A surface that mixes leucines and aromatic rings with charged side chains poses a chemical problem: a binder must cover the greasy parts without burying polar groups unpartnered. The site considered here, built from helix, strand and loop, lies on a glyoxalase/fosfomycin resistance/dioxygenase domain-containing protein from Myxococcota. Every structure and outcome below was computed, and none was measured in a laboratory.

Target sequence: MELCLLPVLDPRGAAPFYEQLGFVVVAADDEEVVMERPGLQLVLEKTDALEPDDGKPRLTLRVSLDVLDRVWKRDERDEPTLPGPTLSPEGAFEYRARDPSGNRVRITAPLPEPEGAA

Starting nanobody sequence: QVQLVESGGGLVQPGGSLRLSCAASGFILSSYDSSWVRQAPGEGFEWVSSITSDGSTYDGDSAKGRFTTSRDDAKNTLYLQMSNLQPEDTGVYYCATWKFPPPSGDDFSWGQGTQVTVSS

Here is the predicted structure of the unmutated complex.
Amino acid sequence: MELCLLPVLDPRGAAPFYEQLGFVVVAADDEEVVMERPGLQLVLEKTDALEPDDGKPRLTLRVSLDVLDRVWKRDERDEPTLPGPTLSPEGAFEYRARDPSGNRVRITAPLPEPEGAA
Amino acid sequence: QVQLVESGGGLVQPGGSLRLSCAASGFILSSYDSSWVRQAPGEGFEWVSSITSDGSTYDGDSAKGRFTTSRDDAKNTLYLQMSNLQPEDTGVYYCATWKFPPPSGDDFSWGQGTQVTVSS
């Protein structure tokens, strides 16, 4: 099990963003929310101020294409001019999302397979 | 309407070359990102290379140094130039074009594939 510690402004308020990415809340109080998905534990730790943005993702996750699409469509609904998903240099789709505190979260999804290949 | 048609496959000896083509109709190919993928007999799909709408290319490990992906906007056609082919390159090669949002309806297209066989 990998562990990721992620500073957020509001741990409970950030939890729904990570739930859509397949995390389940396993423990919570006012200072932190502990979440899990297969192979990864995420600890959302309360902070009063985030570190300056250096342009790098704080977290990269592989998800299904359906999950990536749902995250993108939710953001597009709120901000229609936002750049959408792209092909990544490793041959997957990628989408560069932000959590409610502004942390950069990179999500990737595999290319779909051709139907009826024979 | 929207259609991708691959061609140019065939039988070639090891060390040989082929150029695959993917002709698009019903949409403007250069407005979208495109990929080549392949499937060897009894195997899963393997990403070969991609070209973005702005013309940048990405190559998978198997393609680096041997294959070149390009696009001719005037002909609305994607190409894969393959050189120094080896038996492990045998498979069906598919082109794909990706529209956003990716999984819906007519927003993603595959061709029917073209067979490449490398055998001595």

Numbering is sequential along each chain and follows no antibody scheme. Each trial altered the parent sequence, meaning the best design so far, and was judged against it. Substituted residues belong to the binder, and the residues they touch belong to the target.

Trial 1 made the substitution Asp33Phe in CDR1, where the aspartate lay against target Leu87 and hydrogen-bonded to its backbone. Introducing it sharply decreased predicted affinity. The variant could not be placed reliably on the target, so loss of the hydrogen bond is only a possible cause.

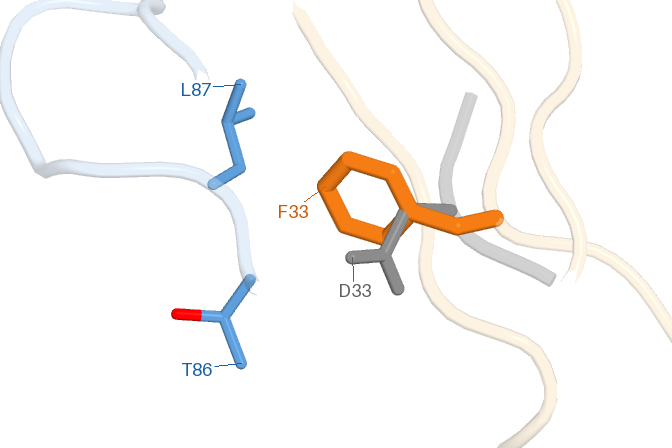
Asp33Phe beside target Thr86 and Leu87, with the old side chain gray, the new one orange and target residues blue. Throughout, dashed lines are the polar contacts of just the one model drawn; some don't hold up in repeat predictions, and the text doesn't count them.

Trial 2 combined Ser31Asp, Tyr58Ser, Asp106Pro and Asp107Glu. Of the old residues, only Tyr58 in CDR2 had steady partners, target Ser88 and Pro89. Predicted affinity showed no real departure from the parent sequence, which was retained. Ser58 merely grazed Pro89, but Pro106 reached Asp69, and in a shifted pose binder Phe100 met target Leu65 and Phe93. Gains and losses may have cancelled.

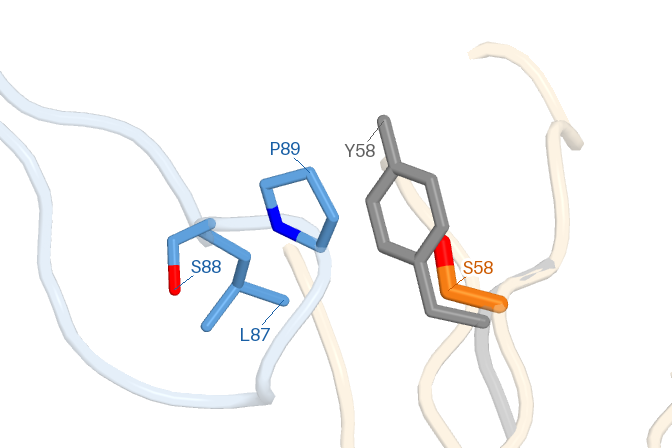
Tyr58Ser beside target Leu87, Ser88 and Pro89.

Trial 3 changed CDR3 with Trp98Tyr, Pro102Ala and Asp106Phe. Trp98 had rested on target Phe93 and Pro112, Pro102 had brushed Asp69, and Asp106 had no steady partner. This binder was predicted to outbind the parent sequence and replaced it. Tyr98 kept the old partners and added Leu87 and Leu111, Phe106 covered Leu65 and Asp69, and Ala102 lightly touched Trp72 and Lys73. Better coverage of the target's leucines is a plausible reason, though no single substitution can take the credit.

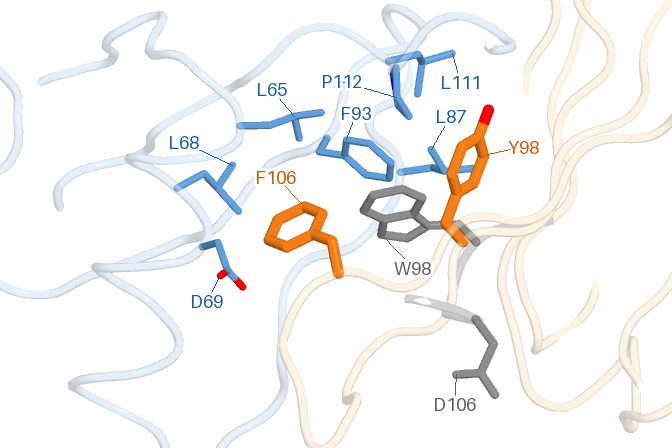
Trp98Tyr and Asp106Phe among target Leu65, Asp69, Leu87, Phe93, Leu111 and Pro112.

Trial 4 tried Asp33Phe on the new parent sequence, whose aspartate still bonded to the backbone of target Leu87. The substitution decreased predicted affinity. Phe33 lay against Thr86 and Leu87, but the hydrogen bond was gone and binder Tyr98 lost Leu87. In this setting the ring apparently did not repay those losses.

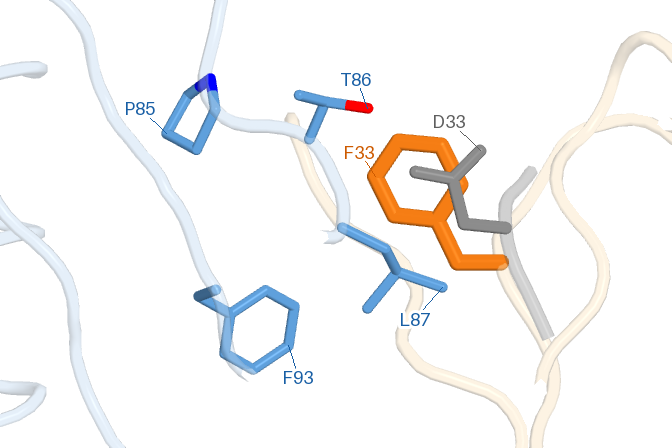
Asp33Phe near target Pro85, Thr86, Leu87 and Phe93.

Trial 5 combined Asp33Tyr, Pro101Asn and Phe108Leu. Asp33 had held target Leu87, Pro101 had rested on Trp72, and Phe108 had touched Leu65, Phe93 and Pro112. The computed result was a decline from the parent sequence. Tyr33 met Thr86 and Leu87 without the hydrogen bond, Asn101 found no steady partner, and Leu108 kept only Pro112. Thinner hydrophobic packing by CDR3 probably contributed.

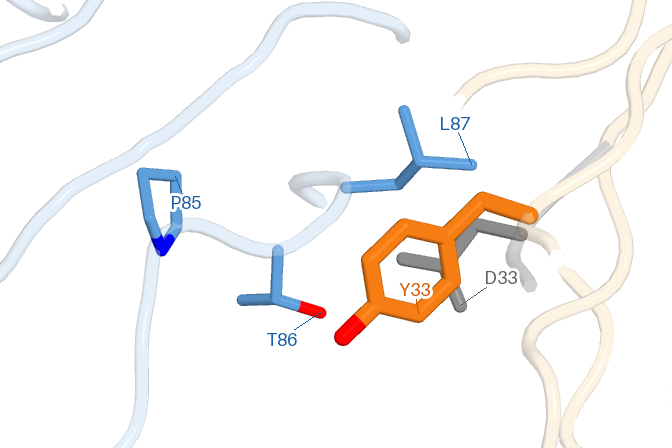
Asp33Tyr beside target Pro85, Thr86 and Leu87.

Trial 6 made Pro101Tyr alone, replacing the proline that sat on target Trp72. The binder was predicted to outbind the parent sequence, and Tyr101 was carried forward. Residue 101 now formed a backbone hydrogen bond to Lys73, while neighbouring binder Phe100 settled onto target Leu65, Asp69 and Trp72. Some contacts elsewhere lapsed. Because proline restricts the backbone, the benefit may have come from a rearranged loop more than from the tyrosine ring. Removing proline may not suffice, however, since Asn101 had made no such bond in trial 5.

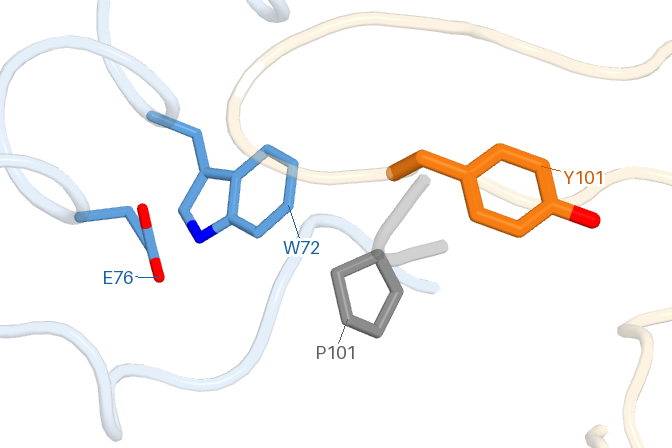
Pro101Tyr beside target Trp72 and Glu76.

Trial 7 applied Asp33Phe to this parent sequence, in which the aspartate touched target Leu87 but hydrogen-bonded to Thr86. The substitution left predicted affinity about unchanged and was not kept. Phe33 spread across Pro85, Thr86 and Leu87, and binder Thr52 gained Leu87 as Tyr98 lost it. Broader packing seemingly now offset the missing bond, which shows how a substitution's value can depend on the rest of the binder.

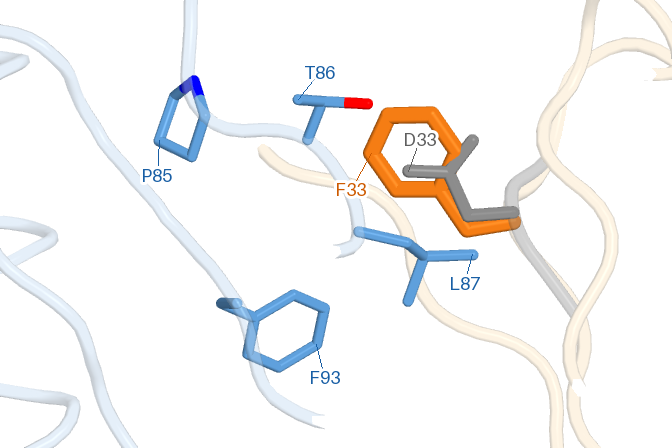
Asp33Phe with target Pro85, Thr86, Leu87 and Phe93.

Trial 8 combined Tyr58Thr, Tyr98Trp, Ser104Gly and Phe106Ile. Tyr58 had covered target Ser88 and Pro89, and Ser104 had brushed Lys73. Tyr98 and Phe106 had shared Phe93 and Pro112, with the former also on Leu87 and Leu111 and the latter on Leu65. The prediction was a steep decline in affinity. The pose shifted, Thr58 lost steady contact, Trp98 gave up Leu111 and Pro112, and Ile106 also left Pro112. Gly104 remained peripheral. Changing several fitted aromatic side chains together probably disrupted their packing.

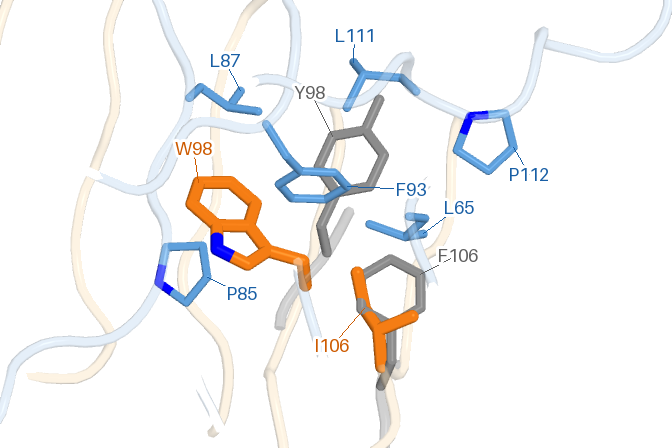
Tyr98Trp and Phe106Ile among target Leu65, Leu87, Phe93, Leu111 and Pro112.

Trial 9 made Pro103Arg, at a CDR3 residue that only skimmed target Lys73. The binder was predicted to underperform the parent sequence. Arg103 also just skimmed Lys73, while binder Phe106 exchanged target Phe93 and Pro112 for Asp69, and binder Phe108 changed partners too. The cost may have been indirect, arising from how this particular loop settled without its proline.

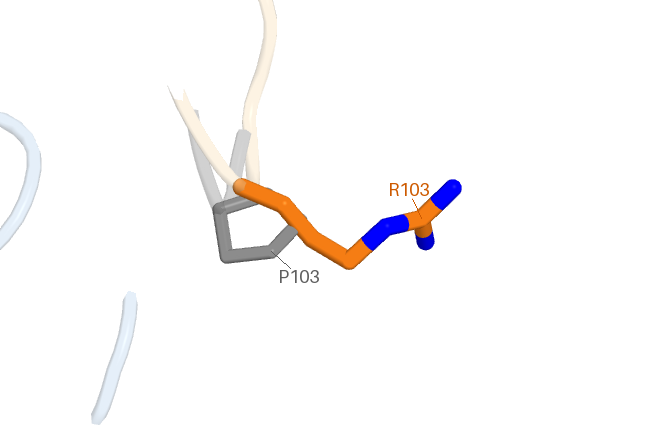
Pro103Arg, with no target residue close enough to be drawn.

Trial 10 tested Ser31Asp, at a CDR1 position with no steady target partner. Introducing it left predicted affinity essentially unchanged, and the parent sequence stood. Asp31 likewise stayed clear of the target, so its charge presumably faced solvent.

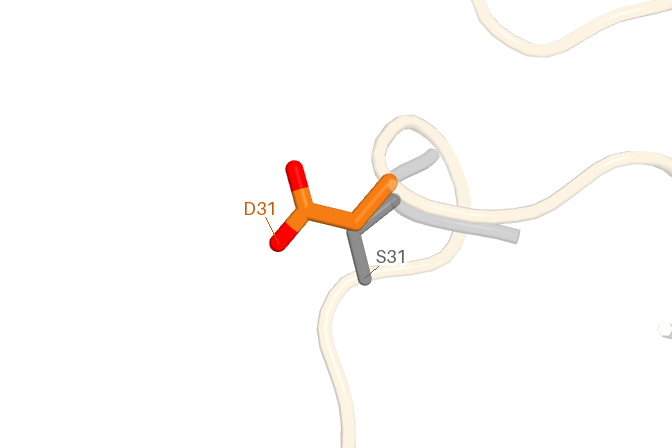
Ser31Asp, with no target residue near enough to show.

Trial 11 combined Ser31Asp, Asp33Phe and Pro103Arg. Ser31 had been free, Asp33 had engaged target Thr86 and Leu87, and Pro103 had grazed Lys73. Computed affinity declined from that of the parent sequence. Asp31 stayed free, Phe33 covered Pro85 through Leu87, and Arg103 formed a salt bridge with Glu76, while binder Ala102 lost target Trp72. The single substitutions on this parent sequence point to Pro103Arg as the likeliest cost. An exposed salt bridge often earns little, because water already satisfies both charges.

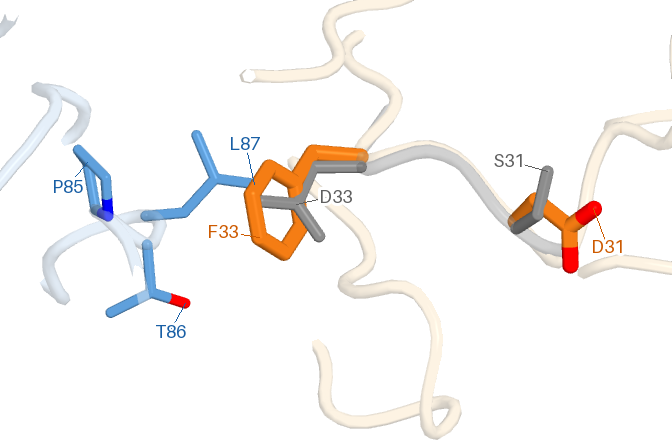
Asp33Phe and Ser31Asp, shown with target Pro85, Thr86 and Leu87.

Trial 12 made Ile28Thr, at another CDR1 residue without a steady contact. The binder was predicted to match the parent sequence and was not adopted. Binder Trp110 picked up target Glu113, but Thr28 remained off the interface, which probably explains the indifference.

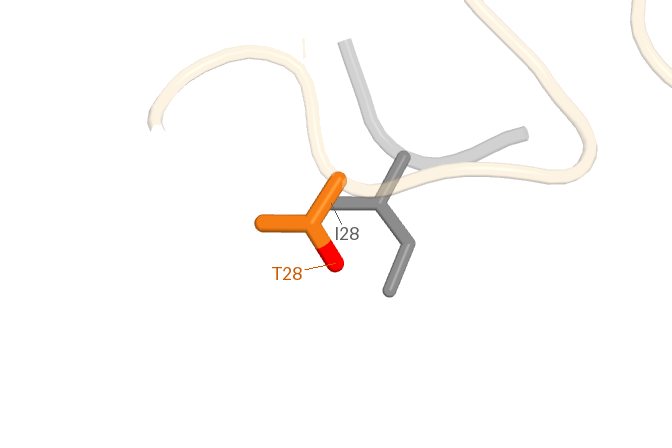
Ile28Thr, with no target residue within drawing range.

Trial 13 combined Asp33Glu, Phe100Tyr, Ser104Asp and Phe108Asn. Phe100 had nestled among target Leu65, Leu68, Asp69, Trp72, Pro85 and Phe93. Asp33 had engaged Thr86 and Leu87, Ser104 had brushed Lys73, and Phe108 had covered Pro112 and Glu113. Together the substitutions greatly decreased predicted affinity, and no dependable pose emerged. A hydroxyl in a largely greasy pocket, or an added acid near target Asp69, could be costly, but the causes cannot be separated.

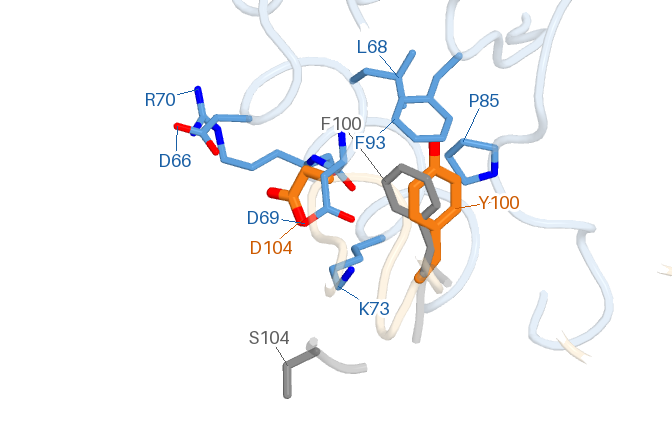
Phe100Tyr and Ser104Asp laid onto the parent sequence's pose, near target Leu68, Asp69, Lys73, Pro85 and Phe93.

Trial 14 made Tyr58Ile, replacing the ring that lay over target Ser88 and Pro89. The modelled outcome was a decline in affinity. Ile58 touched Leu87 and Pro89 but not Ser88, and binder Phe106 lost target Pro112. A flat ring may fit this stretch better than a branched chain, although trial 2 suggests that other changes can make up for its loss.

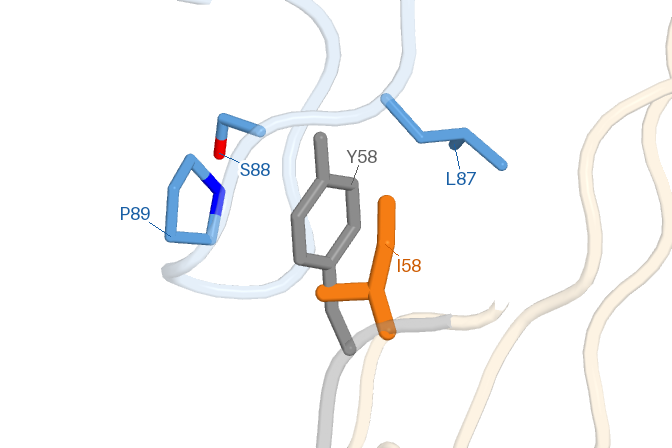
Tyr58Ile beside target Leu87, Ser88 and Pro89.

Trial 15 combined Tyr98Arg, Phe100Tyr, Gly105Lys and Phe108Ser. Tyr98 and Phe100 had covered the hydrophobic surface around target Phe93, Gly105 had made a backbone hydrogen bond to Lys73, and Phe108 had rested on Pro112 and Glu113. This binder was predicted to fall far below the parent sequence, and its placement was too uncertain to read contacts from. Putting charged or polar groups where rings had packed is a plausible cause. As in trial 13, Phe100Tyr was not isolated.

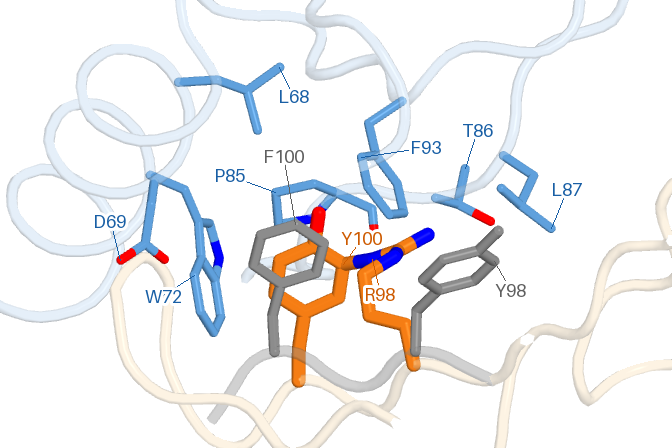
Phe100Tyr and Tyr98Arg laid onto the parent sequence's pose, near target Leu68, Trp72, Pro85, Leu87 and Phe93.

Trial 16 combined Asp33Phe, Pro103Arg, Gly105Pro and Asp107Glu. Asp33 had engaged target Thr86 and Leu87, Pro103 had grazed Lys73, Gly105 had hydrogen-bonded to that lysine, and Asp107 had no steady partner. Introducing these increased predicted affinity, and the variant became the parent sequence. Phe33 covered Pro85 through Leu87, Arg103 brushed Glu76 and Arg77, and binder Ser104 took over the backbone hydrogen bond to Lys73. Neither Pro105 nor Glu107 made steady contact, so contacts alone do not explain the contrast with trial 11. Perhaps the new proline restored a stiffness lost at position 103.

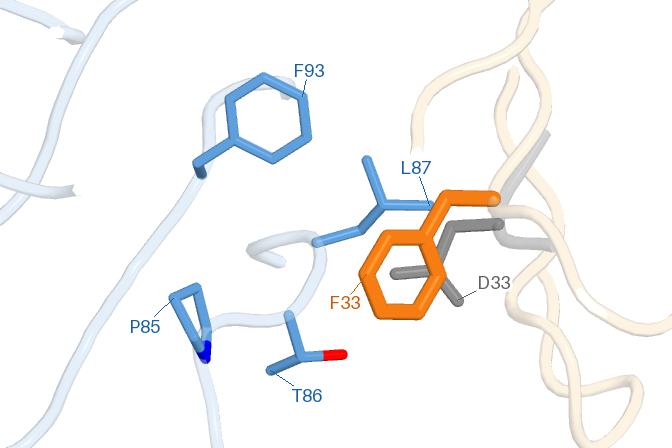
Asp33Phe alongside target Pro85, Thr86, Leu87 and Phe93.

Trial 17 made Ala102Ile, where the alanine rested against target Glu76. Predicted affinity declined from that of the parent sequence. Ile102 kept Glu76 and added Trp72, so the contacts offer no clear explanation. Its branched bulk may have strained the loop.

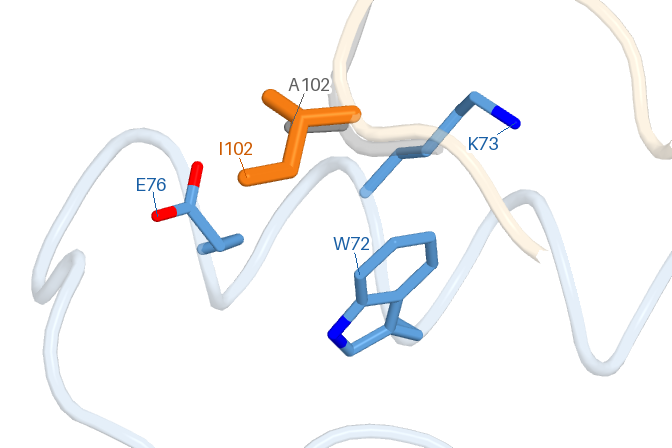
Ala102Ile beside target Trp72, Lys73 and Glu76.

The best design was that of trial 16, carrying Asp33Phe, Trp98Tyr, Pro101Tyr, Pro102Ala, Pro103Arg, Gly105Pro, Asp106Phe and Asp107Glu. It was predicted to bind far better than the start, with a confidently modelled interface.

Final sequence: QVQLVESGGGLVQPGGSLRLSCAASGFILSSYFSSWVRQAPGEGFEWVSSITSDGSTYDGDSAKGRFTTSRDDAKNTLYLQMSNLQPEDTGVYYCATYKFYARSPFEFSWGQGTQVTVSS

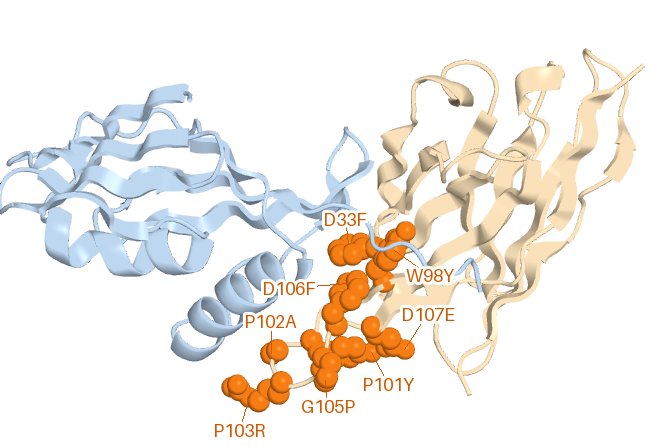
The whole final complex, with the target pale blue, the binder pale orange and side chains that differ from the start as orange spheres.

For this target, the predictions favor an aromatic CDR3: Phe100 among target Leu65, Leu68, Trp72 and Phe93, Tyr98 and Phe106 around target Phe93 and Pro112, and Phe108 along target Pro112 to Pro114. They also favor tyrosine over proline at binder position 101, alanine over isoleucine at 102, and backbone hydrogen bonds to target Lys73. Binder Tyr58 suits target Ser88 and Pro89, while framework Phe45, Trp47 and Trp110, never varied, extend the interface. Binder Phe33 and Arg103 depended on context, appearing in an improvement only alongside Pro105 and Glu107, and the changes at binder positions 28 and 31 mattered little. The predictions argue against making several of the central rings smaller or more polar at once, and against assuming that an added contact or salt bridge means a better design.